# Reshaping a minibinder for a Vulgatibacter PilZ domain protein

The target is a PilZ domain-containing protein from Vulgatibacter.

Target sequence: MEAGFPVSLRAEGHTLVRIARNLSMTGLLVDGVEAAPGARFVAELRLPDEQRTLSITCEVLGTVRHDGTRALHFLDLDWDDMFALARFLAPRLG

Starting minibinder: SEYEEFREKAKSIVKEKLEKKDFKAVIEALEELFNMAKENGLLEGFEMMLRDLNMEIMSRIKSADAEEKEKLEQLLEFIEAIYKRMRKWEKANQ

In silico complex, binder last:
């Protein structure tokens, strides 16, 4: 899913607000995250349809992409969050 | 076995939704079936059903037009995410 919505990225002692450009079951693309590959953040995603905020541990994957985004890979989704994310994405499928 | 009985019943339920191309209903059915399998100690049967479903969707992609193929590929991503989470959960609970 392509999207332009704010996401909070929390690391030890720091919170960054960035724009998420793409969201999937496996991760998201965010604007300009300055961190080494393998760095970890907790991404806070507010799902408006679910009235729910997901807190998901992510790992920075690779280097900055040519469009200025970074890929964040979800490391740990609980079952309720996984199905909530799927339900949010489902209108984009059909 | 009880696992095989669950596998076949679950597959039938999900296949019906898939034939109607109601992908949100597929996701909702998977959540219900997951919870039922977890409550009854039948997660191995649910996992086997997921592999059957993966093969069924891959088969449907072969005859799908470009739009349907894209939707089916997105559904495969969801199923793979469930499968990976199940394996992680199983490892954590040994």
């Amino acid at each position: 899913m392509e999207a332009g919505f704010p996401v909070s990225l929390r690391a030890e002692g720091h919170t960054l607000v960035r724009i998420a450009r793409n969201l999937s079951m496996t991760g998201l693309l965010v604007d300009g995250v300055e961190a080494a590959p393998g760095a970890r953040f907790v991404a806070e995603l507010r799902l408006p349809d679910e009235q729910r905020t997901l807190s998901i541990t992510c790992e920075v994957l690779g280097t900055v992409r040519h469009d200025g985004t970074r890929a964040l890979h979800f490391l740990d989704l609980d079952w309720d969050d996984m199905f909530a994310l799927a339900r949010f994405l489902a209108p984009r499928l059909g | 076995s009880e696992y095989e009985e669950f596998r076949e019943k679950a597959k039938s339920i999900v296949k019906e939704k898939l034939e109607k191309k109601d992908f949100k209903a597929v996701i909702e059915a998977l959540e219900e079936l997951f919870n039922m399998a977890k409550e009854n100690g039948l997660l191995e049967g649910f996992e086997m059903m997921l592999r059957d479903l993966n093969m069924e969707i891959m088969s449907r992609i072969k005859s799908a037009d470009a739009e349907e193929k894209e939707k089916l590929e997105q559904l495969l991503e969801f199923i793979e995410a469930i499968y990976k989470r199940m394996r992680k959960w199983e490892k954590a609970n040994q």

Every structure and binding outcome here is a computer prediction, not a measurement.

## Round 1: A81L

Binder Ala81 sits in helix 4, with no assignable contacts because the starting design has no reliable placement on the target. Does a larger, greasier leucine help?

Result: The ranking is about the same, and the start remains the working design. The placement is still uncertain.

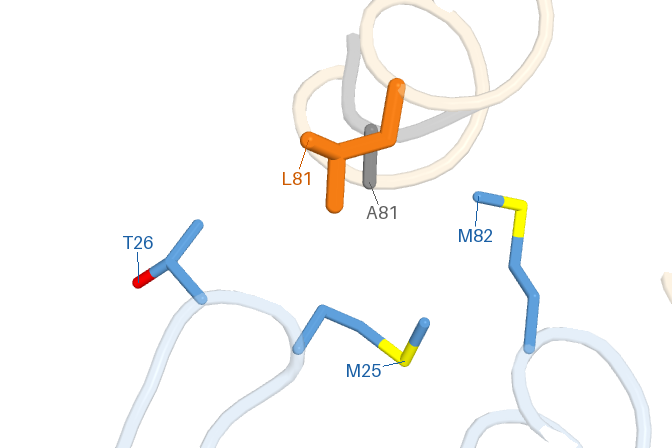
A81L near target Met25, Thr26 and Met82, with the old side chain gray, the new one orange and target residues blue. Dashes in these pictures mark polar contacts in a single prediction; only those that persist from model to model count as bonds in the text.

## Round 2: R85K

Binder Arg85, a turn further along, likewise has no defined partners. What happens when lysine carries the positive charge instead?

Result: This is a better predicted binder and becomes the working design. It now docks in a defined way, with Lys85 hydrogen bonding to the backbone of target Leu77 and lying against Asp78, Trp79 and Met82. Lysine's compact tip may fit where arginine's broad one cannot.

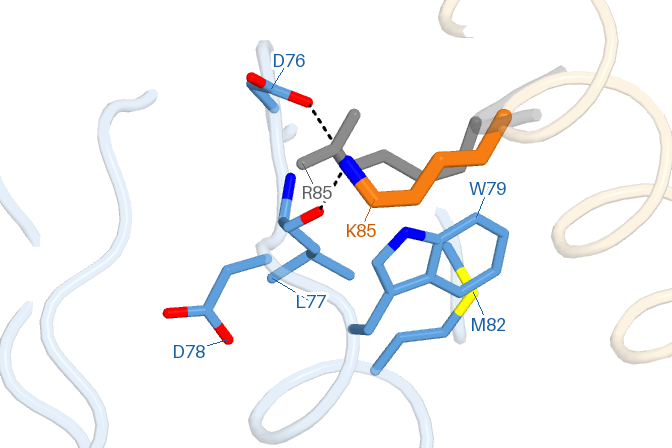
R85K among target Leu77, Asp78, Trp79 and Met82.

## Round 3: Q74R

Gln74, in binder helix 4, rests against target Leu93. How does a longer, charged arginine fare?

Result: It ranks about level and is not kept. Arg74 finds no lasting partner, suggesting that the Leu93 contact contributes little here.

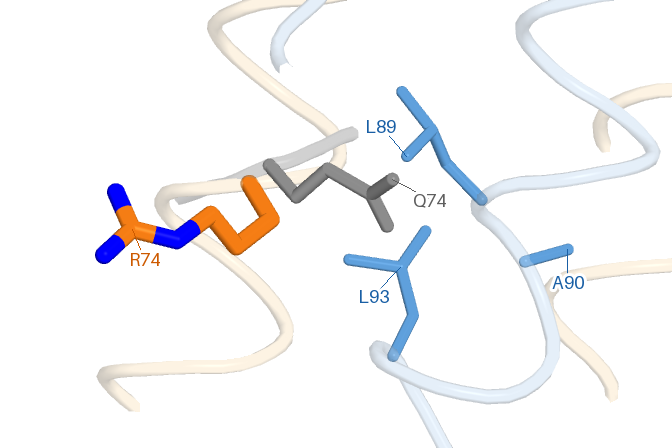
Q74R with target Leu89, Ala90 and Leu93.

## Round 4: E70D/K85A

In binder helix 4, Glu70 has no consistent target contact, while Lys85 meets target Leu77, Asp78, Trp79 and Met82. What if both are shortened?

Result: The pair is a predicted loss and is dropped. The binder no longer docks reliably. Losing lysine's hydrogen bond and packing is a plausible cause, although the two replacements are not tested separately.

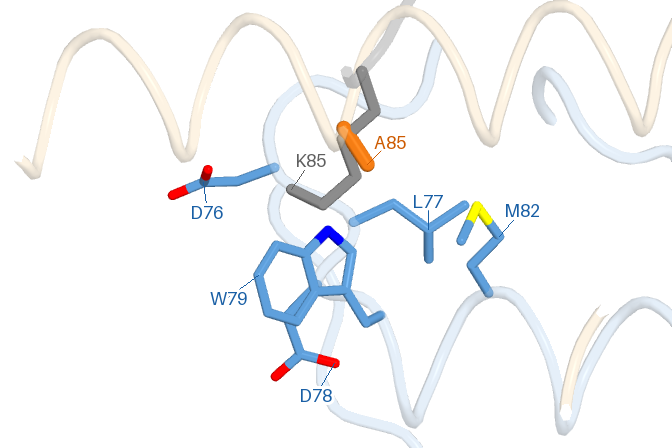
K85A beside target Leu77, Asp78, Trp79 and Met82.

## Round 5: I82L

Binder Ile82, in helix 4, lies against target Trp79 and Phe83. Does its isomer leucine behave differently?

Result: The variant ranks higher and is carried forward. Leu82 keeps both aromatic partners and adds target Met82, so moving the branch outward probably improves the hydrophobic fit. Elsewhere, binder Phe23 and Lys71 gain target Pro91 and binder Phe78 gains Met82, while binder Gln74 leaves Leu93.

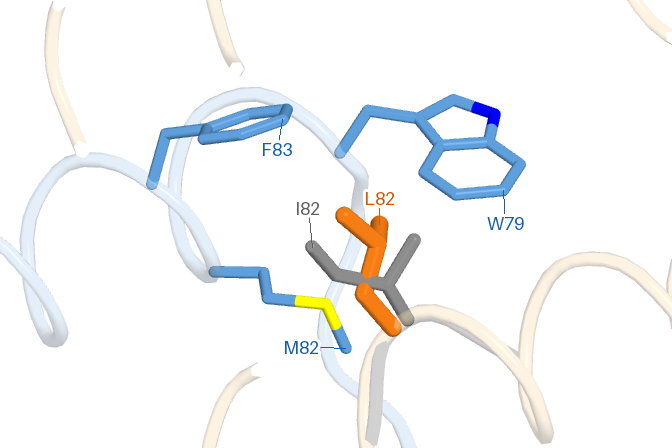
I82L with target Trp79, Met82 and Phe83.

## Round 6: F34Y

From helix 2, binder Phe34 also contacts target Trp79 and Phe83. What does adding a hydroxyl to its ring do?

Result: It gives a poorer predicted binder, so the working design is unchanged. Tyr34 keeps both contacts and hydrogen bonds to target Trp79, but binder Trp89 loses touch with that residue. The new bond may not repay the lost packing.

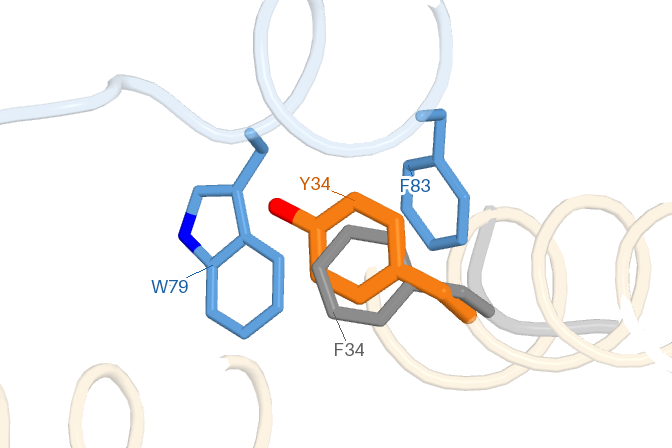
F34Y beside target Trp79 and Phe83.

## Round 7: K24L/Q74K

Binder Lys24, in helix 2, grazes target Arg87, Ala90 and Pro91, and binder Gln74 skims Leu89 and Pro91. What follows from leucine at 24 and lysine at 74?

Result: The ranking hardly moves, and neither is kept. Leu24 settles against target Arg87 and Ala90, and Lys74 against Leu93. Binder Lys85 adds packing with target Leu77, while binder Phe78 loses Met82, so the changes may cancel.

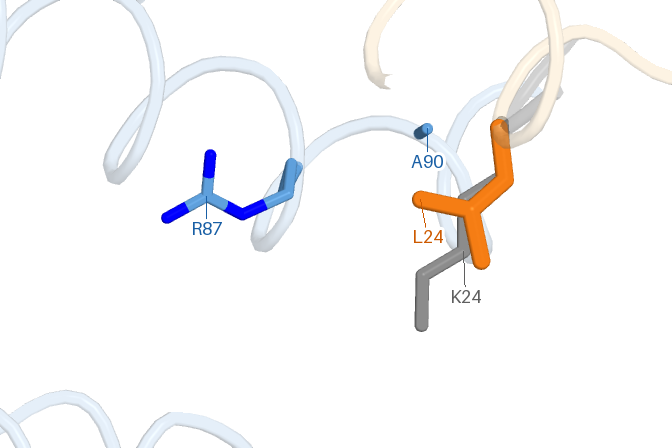
K24L with target Arg87 and Ala90.

## Round 8: Y3N

Tyr3, in binder helix 1, has no persistent contact with the target. Does a small polar asparagine make a difference?

Result: Predicted binding is essentially unchanged, and Tyr3 stays. Asn3 also lacks a target partner, as expected outside the interface.

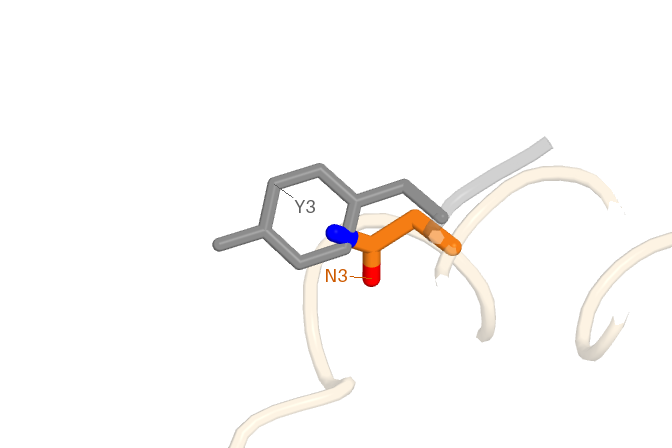
Y3N, with no target residue near enough to draw.

## Round 9: E31D

Binder Glu31, in helix 2, touches target Phe83 and forms a salt bridge with Arg87, but lies near the similarly charged Asp80. How does a shorter acid do?

Result: It ranks about the same and is set aside. Asp31 keeps the packing and salt bridge without the close approach to target Asp80, suggesting that this repulsion costs little.

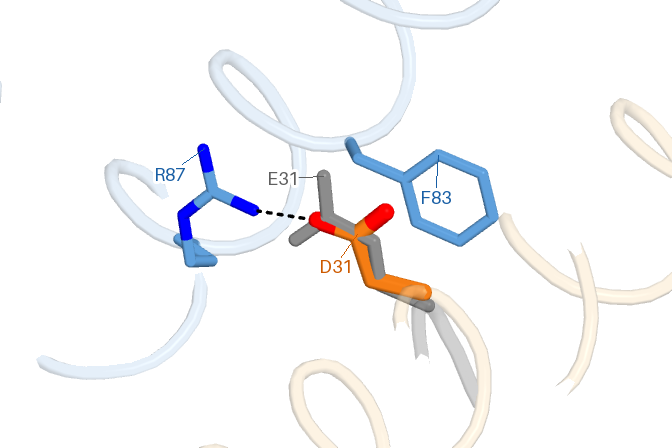
E31D with target Phe83 and Arg87.

## Round 10: E77P

Binder Glu77, in helix 4, leans on target Met25. What does proline do here?

Result: The design ranks lower and is discarded. Pro77 has no lasting target contact, and binder Phe23 and Lys71 lose target Pro91, although binder Gln74 and Lys85 gain packing with Leu93 and Leu77. Proline cannot donate a backbone hydrogen bond and may distort the helix.

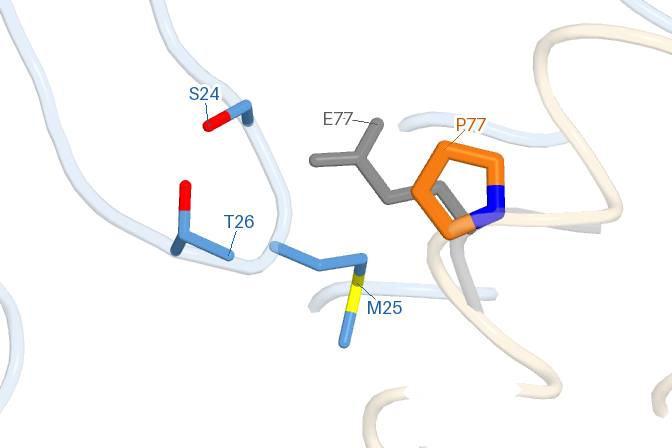
E77P near target Ser24, Met25 and Thr26.

## Round 11: K71I/A81Y

In helix 4, binder Lys71 contacts target Pro91 and Leu93 and hydrogen bonds to the Arg92 backbone, while binder Ala81 just brushes Met82. How do isoleucine and tyrosine compare?

Result: They bring a large predicted loss and are not kept. The docking becomes uncertain. Isoleucine cannot make lysine's hydrogen bond, and tyrosine may crowd the interface, but either or both could be responsible.

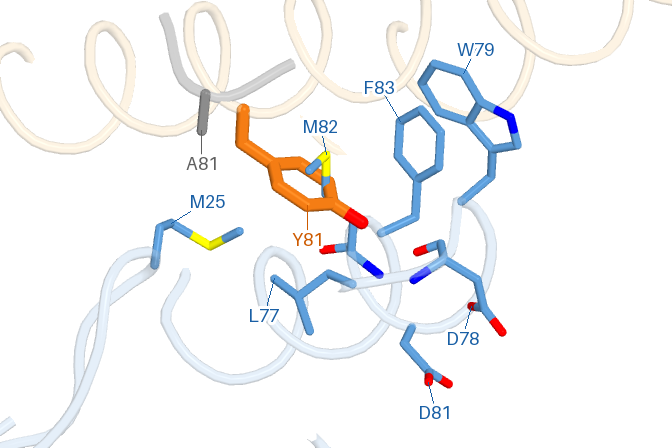
A81Y laid onto the earlier design's pose, with target residues including Met25, Leu77, Trp79 and Met82.

## Round 12: E77Q

Binder Glu77 still rests on target Met25. What if it keeps its size but loses its charge?

Result: There is no clear predicted gain or loss, so Glu77 stays. Gln77 only grazes target Ser24 and Met25, and binder Leu82 loses target Met82. The charge itself appears dispensable.

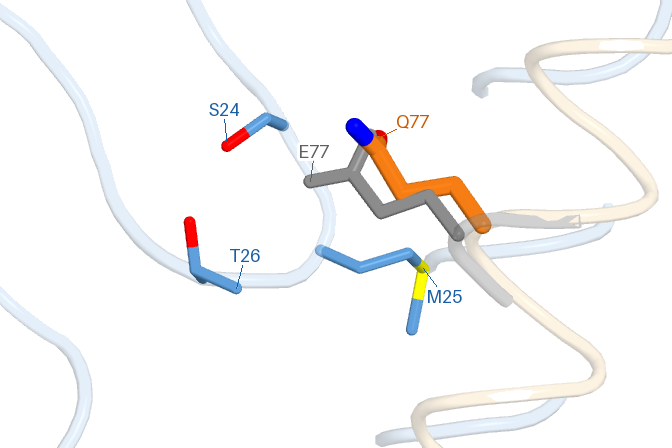
E77Q near target Ser24, Met25 and Thr26.

## Round 13: F34Y/L75F

Binder Phe34 touches target Trp79 and Phe83, while Leu75, in binder helix 4, has no regular target partner. What happens with tyrosine at 34 and phenylalanine at 75 together?

Result: The pair is a predicted gain, and both join the working design. Tyr34 keeps its packing and again hydrogen bonds to target Trp79, while Phe75 reaches Leu93. Binder Lys24 gains target Pro91, binder Glu70 meets Gly94, and binder Gln74 hydrogen bonds to that glycine's backbone. Binder Phe23 and Lys71 release Pro91, and binder Ile27 releases Ala90.

Since F34Y alone ranks lower on the same background, L75F makes the difference, perhaps by repositioning the target's terminal loop. Whether it needs Tyr34 is untested.

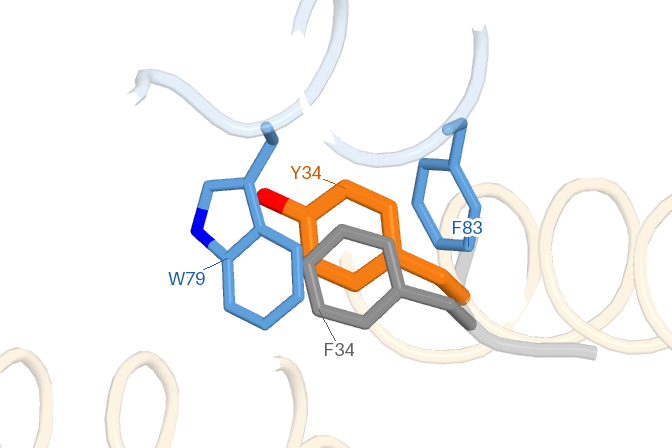
F34Y with target Trp79 and Phe83.

## Round 14: E77A

In the updated working design, binder Glu77 has no persistent target contact. What comes of trimming it to alanine?

Result: The variant ranks far worse and is dropped. Ala77 has no target partner either. Binder Lys24 loses target Pro91, and binder Glu70 and Gln74 lose Gly94, while binder Lys71 and Phe78 gain Gly94 and Phe83, respectively.

Direct contacts at 77 do not explain this. With glutamine tolerated and proline disfavored, a long polar side chain may support the interface indirectly.

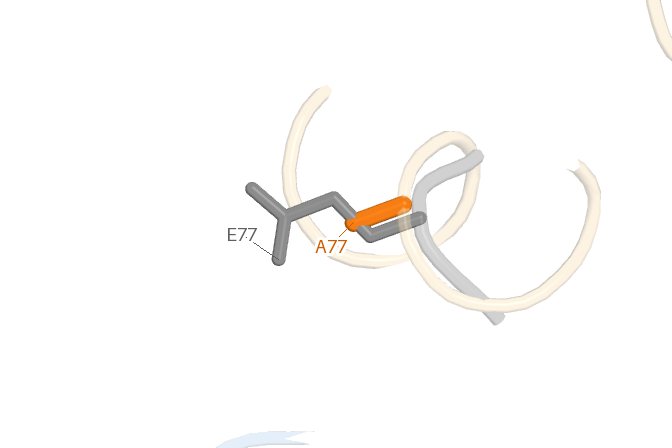
E77A, with no target residue close enough to show.

## Round 15: E28I

Binder Glu28, in helix 2, makes only glancing contact with target Arg87. Does hydrophobic isoleucine suit this spot?

Result: It ranks about level and is not adopted. Ile28 lies against Arg87, perhaps trading weak charge attraction for modest packing.

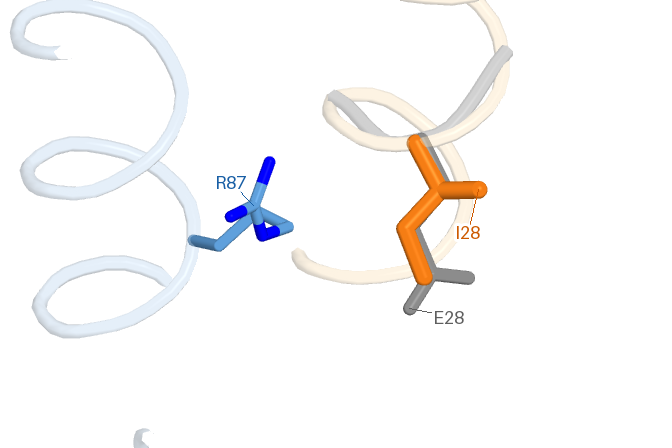
E28I beside target Arg87.

## Round 16: F23Y/F78I

Binder Phe23, in helix 2, touches target Leu93, and binder Phe78, in helix 4, meets Met25, Leu89, Ala90 and Leu93. What if the first gains a hydroxyl and the second shrinks to isoleucine?

Result: This better predicted binder becomes the working design. Tyr23 contacts target Ala90 and Leu93, while Ile78 contacts Met25, Ala86 and Leu89. The two may share this hydrophobic surface more comfortably, though neither can be credited alone.

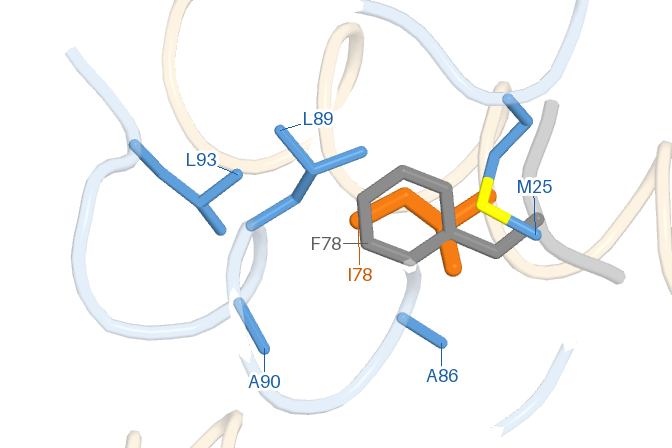
F78I among target Met25, Ala86, Leu89, Ala90 and Leu93.

## Round 17: Q74K

Binder Gln74 hydrogen bonds to the backbone of target Gly94. How does lysine, another donor, compare?

Result: The ranking holds about steady, and Gln74 stays. Lys74 rests on target Leu93 and bonds to its backbone, while binder Glu70 loses Gly94. One backbone bond seems to substitute for another.

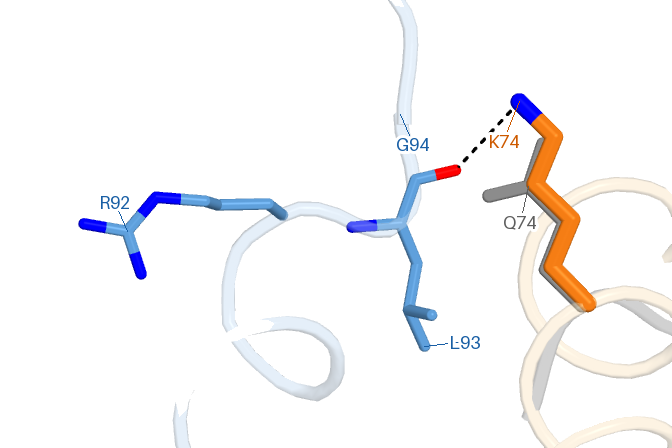
Q74K with target Arg92, Leu93 and Gly94.

## Round 18: E70R

Binder Glu70 lies against target Gly94. Does reversing its charge matter?

Result: Predicted binding is much the same, so the replacement is not kept. Arg70 retains the contact and adds a hydrogen bond to the Gly94 backbone, which may be worth little at a flexible chain end.

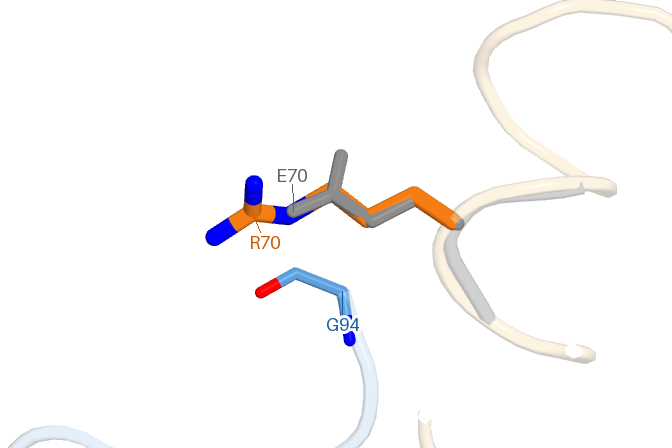
E70R beside target Gly94.

## The resulting design

The best design comes from round 16 and carries F23Y/F34Y/L75F/F78I/I82L/R85K. It ranks far higher than the start and has a confidently predicted interface.

Its sequence: SEYEEFREKAKSIVKEKLEKKDYKAVIEALEELYNMAKENGLLEGFEMMLRDLNMEIMSRIKSADAEEKEKLEQFLEIIEALYKKMRKWEKANQ

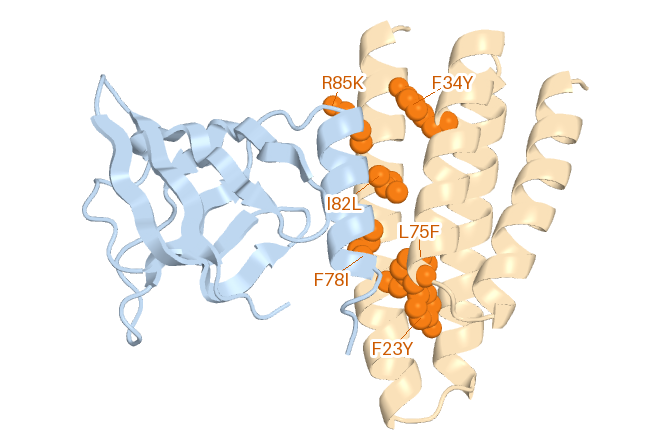
The whole final complex, with the target pale blue, the binder pale orange and side chains that differ from the start as orange spheres.

## What this target wants from a binder

The predictions favor well-fitted hydrophobic side chains on binder helices 2 and 4. Around target Trp79, Met82 and Phe83, they prefer leucine to isoleucine at binder position 82, with an aromatic residue at 34 and binder Met86 alongside. Lysine is favored over arginine at 85, where it both packs and bonds to the target Leu77 backbone. Either acid at 31 pairs with target Arg87, which binder Ile27 also touches.

Further along, the predictions favor binder Tyr23 and Ile78 as a pair, covering target Met25, Ala86, Leu89, Ala90 and Leu93. Binder Phe75, favored in combination with Tyr34, joins binder Lys71 on Leu93. Binder positions 70 and 74 accept several long polar residues.

The replacements to avoid are proline or alanine at 77, F34Y without L75F, and the pairs E70D/K85A and K71I/A81Y. An extra hydrogen bond does not by itself ensure a predicted gain, and a residue without direct target contacts is not necessarily free to change.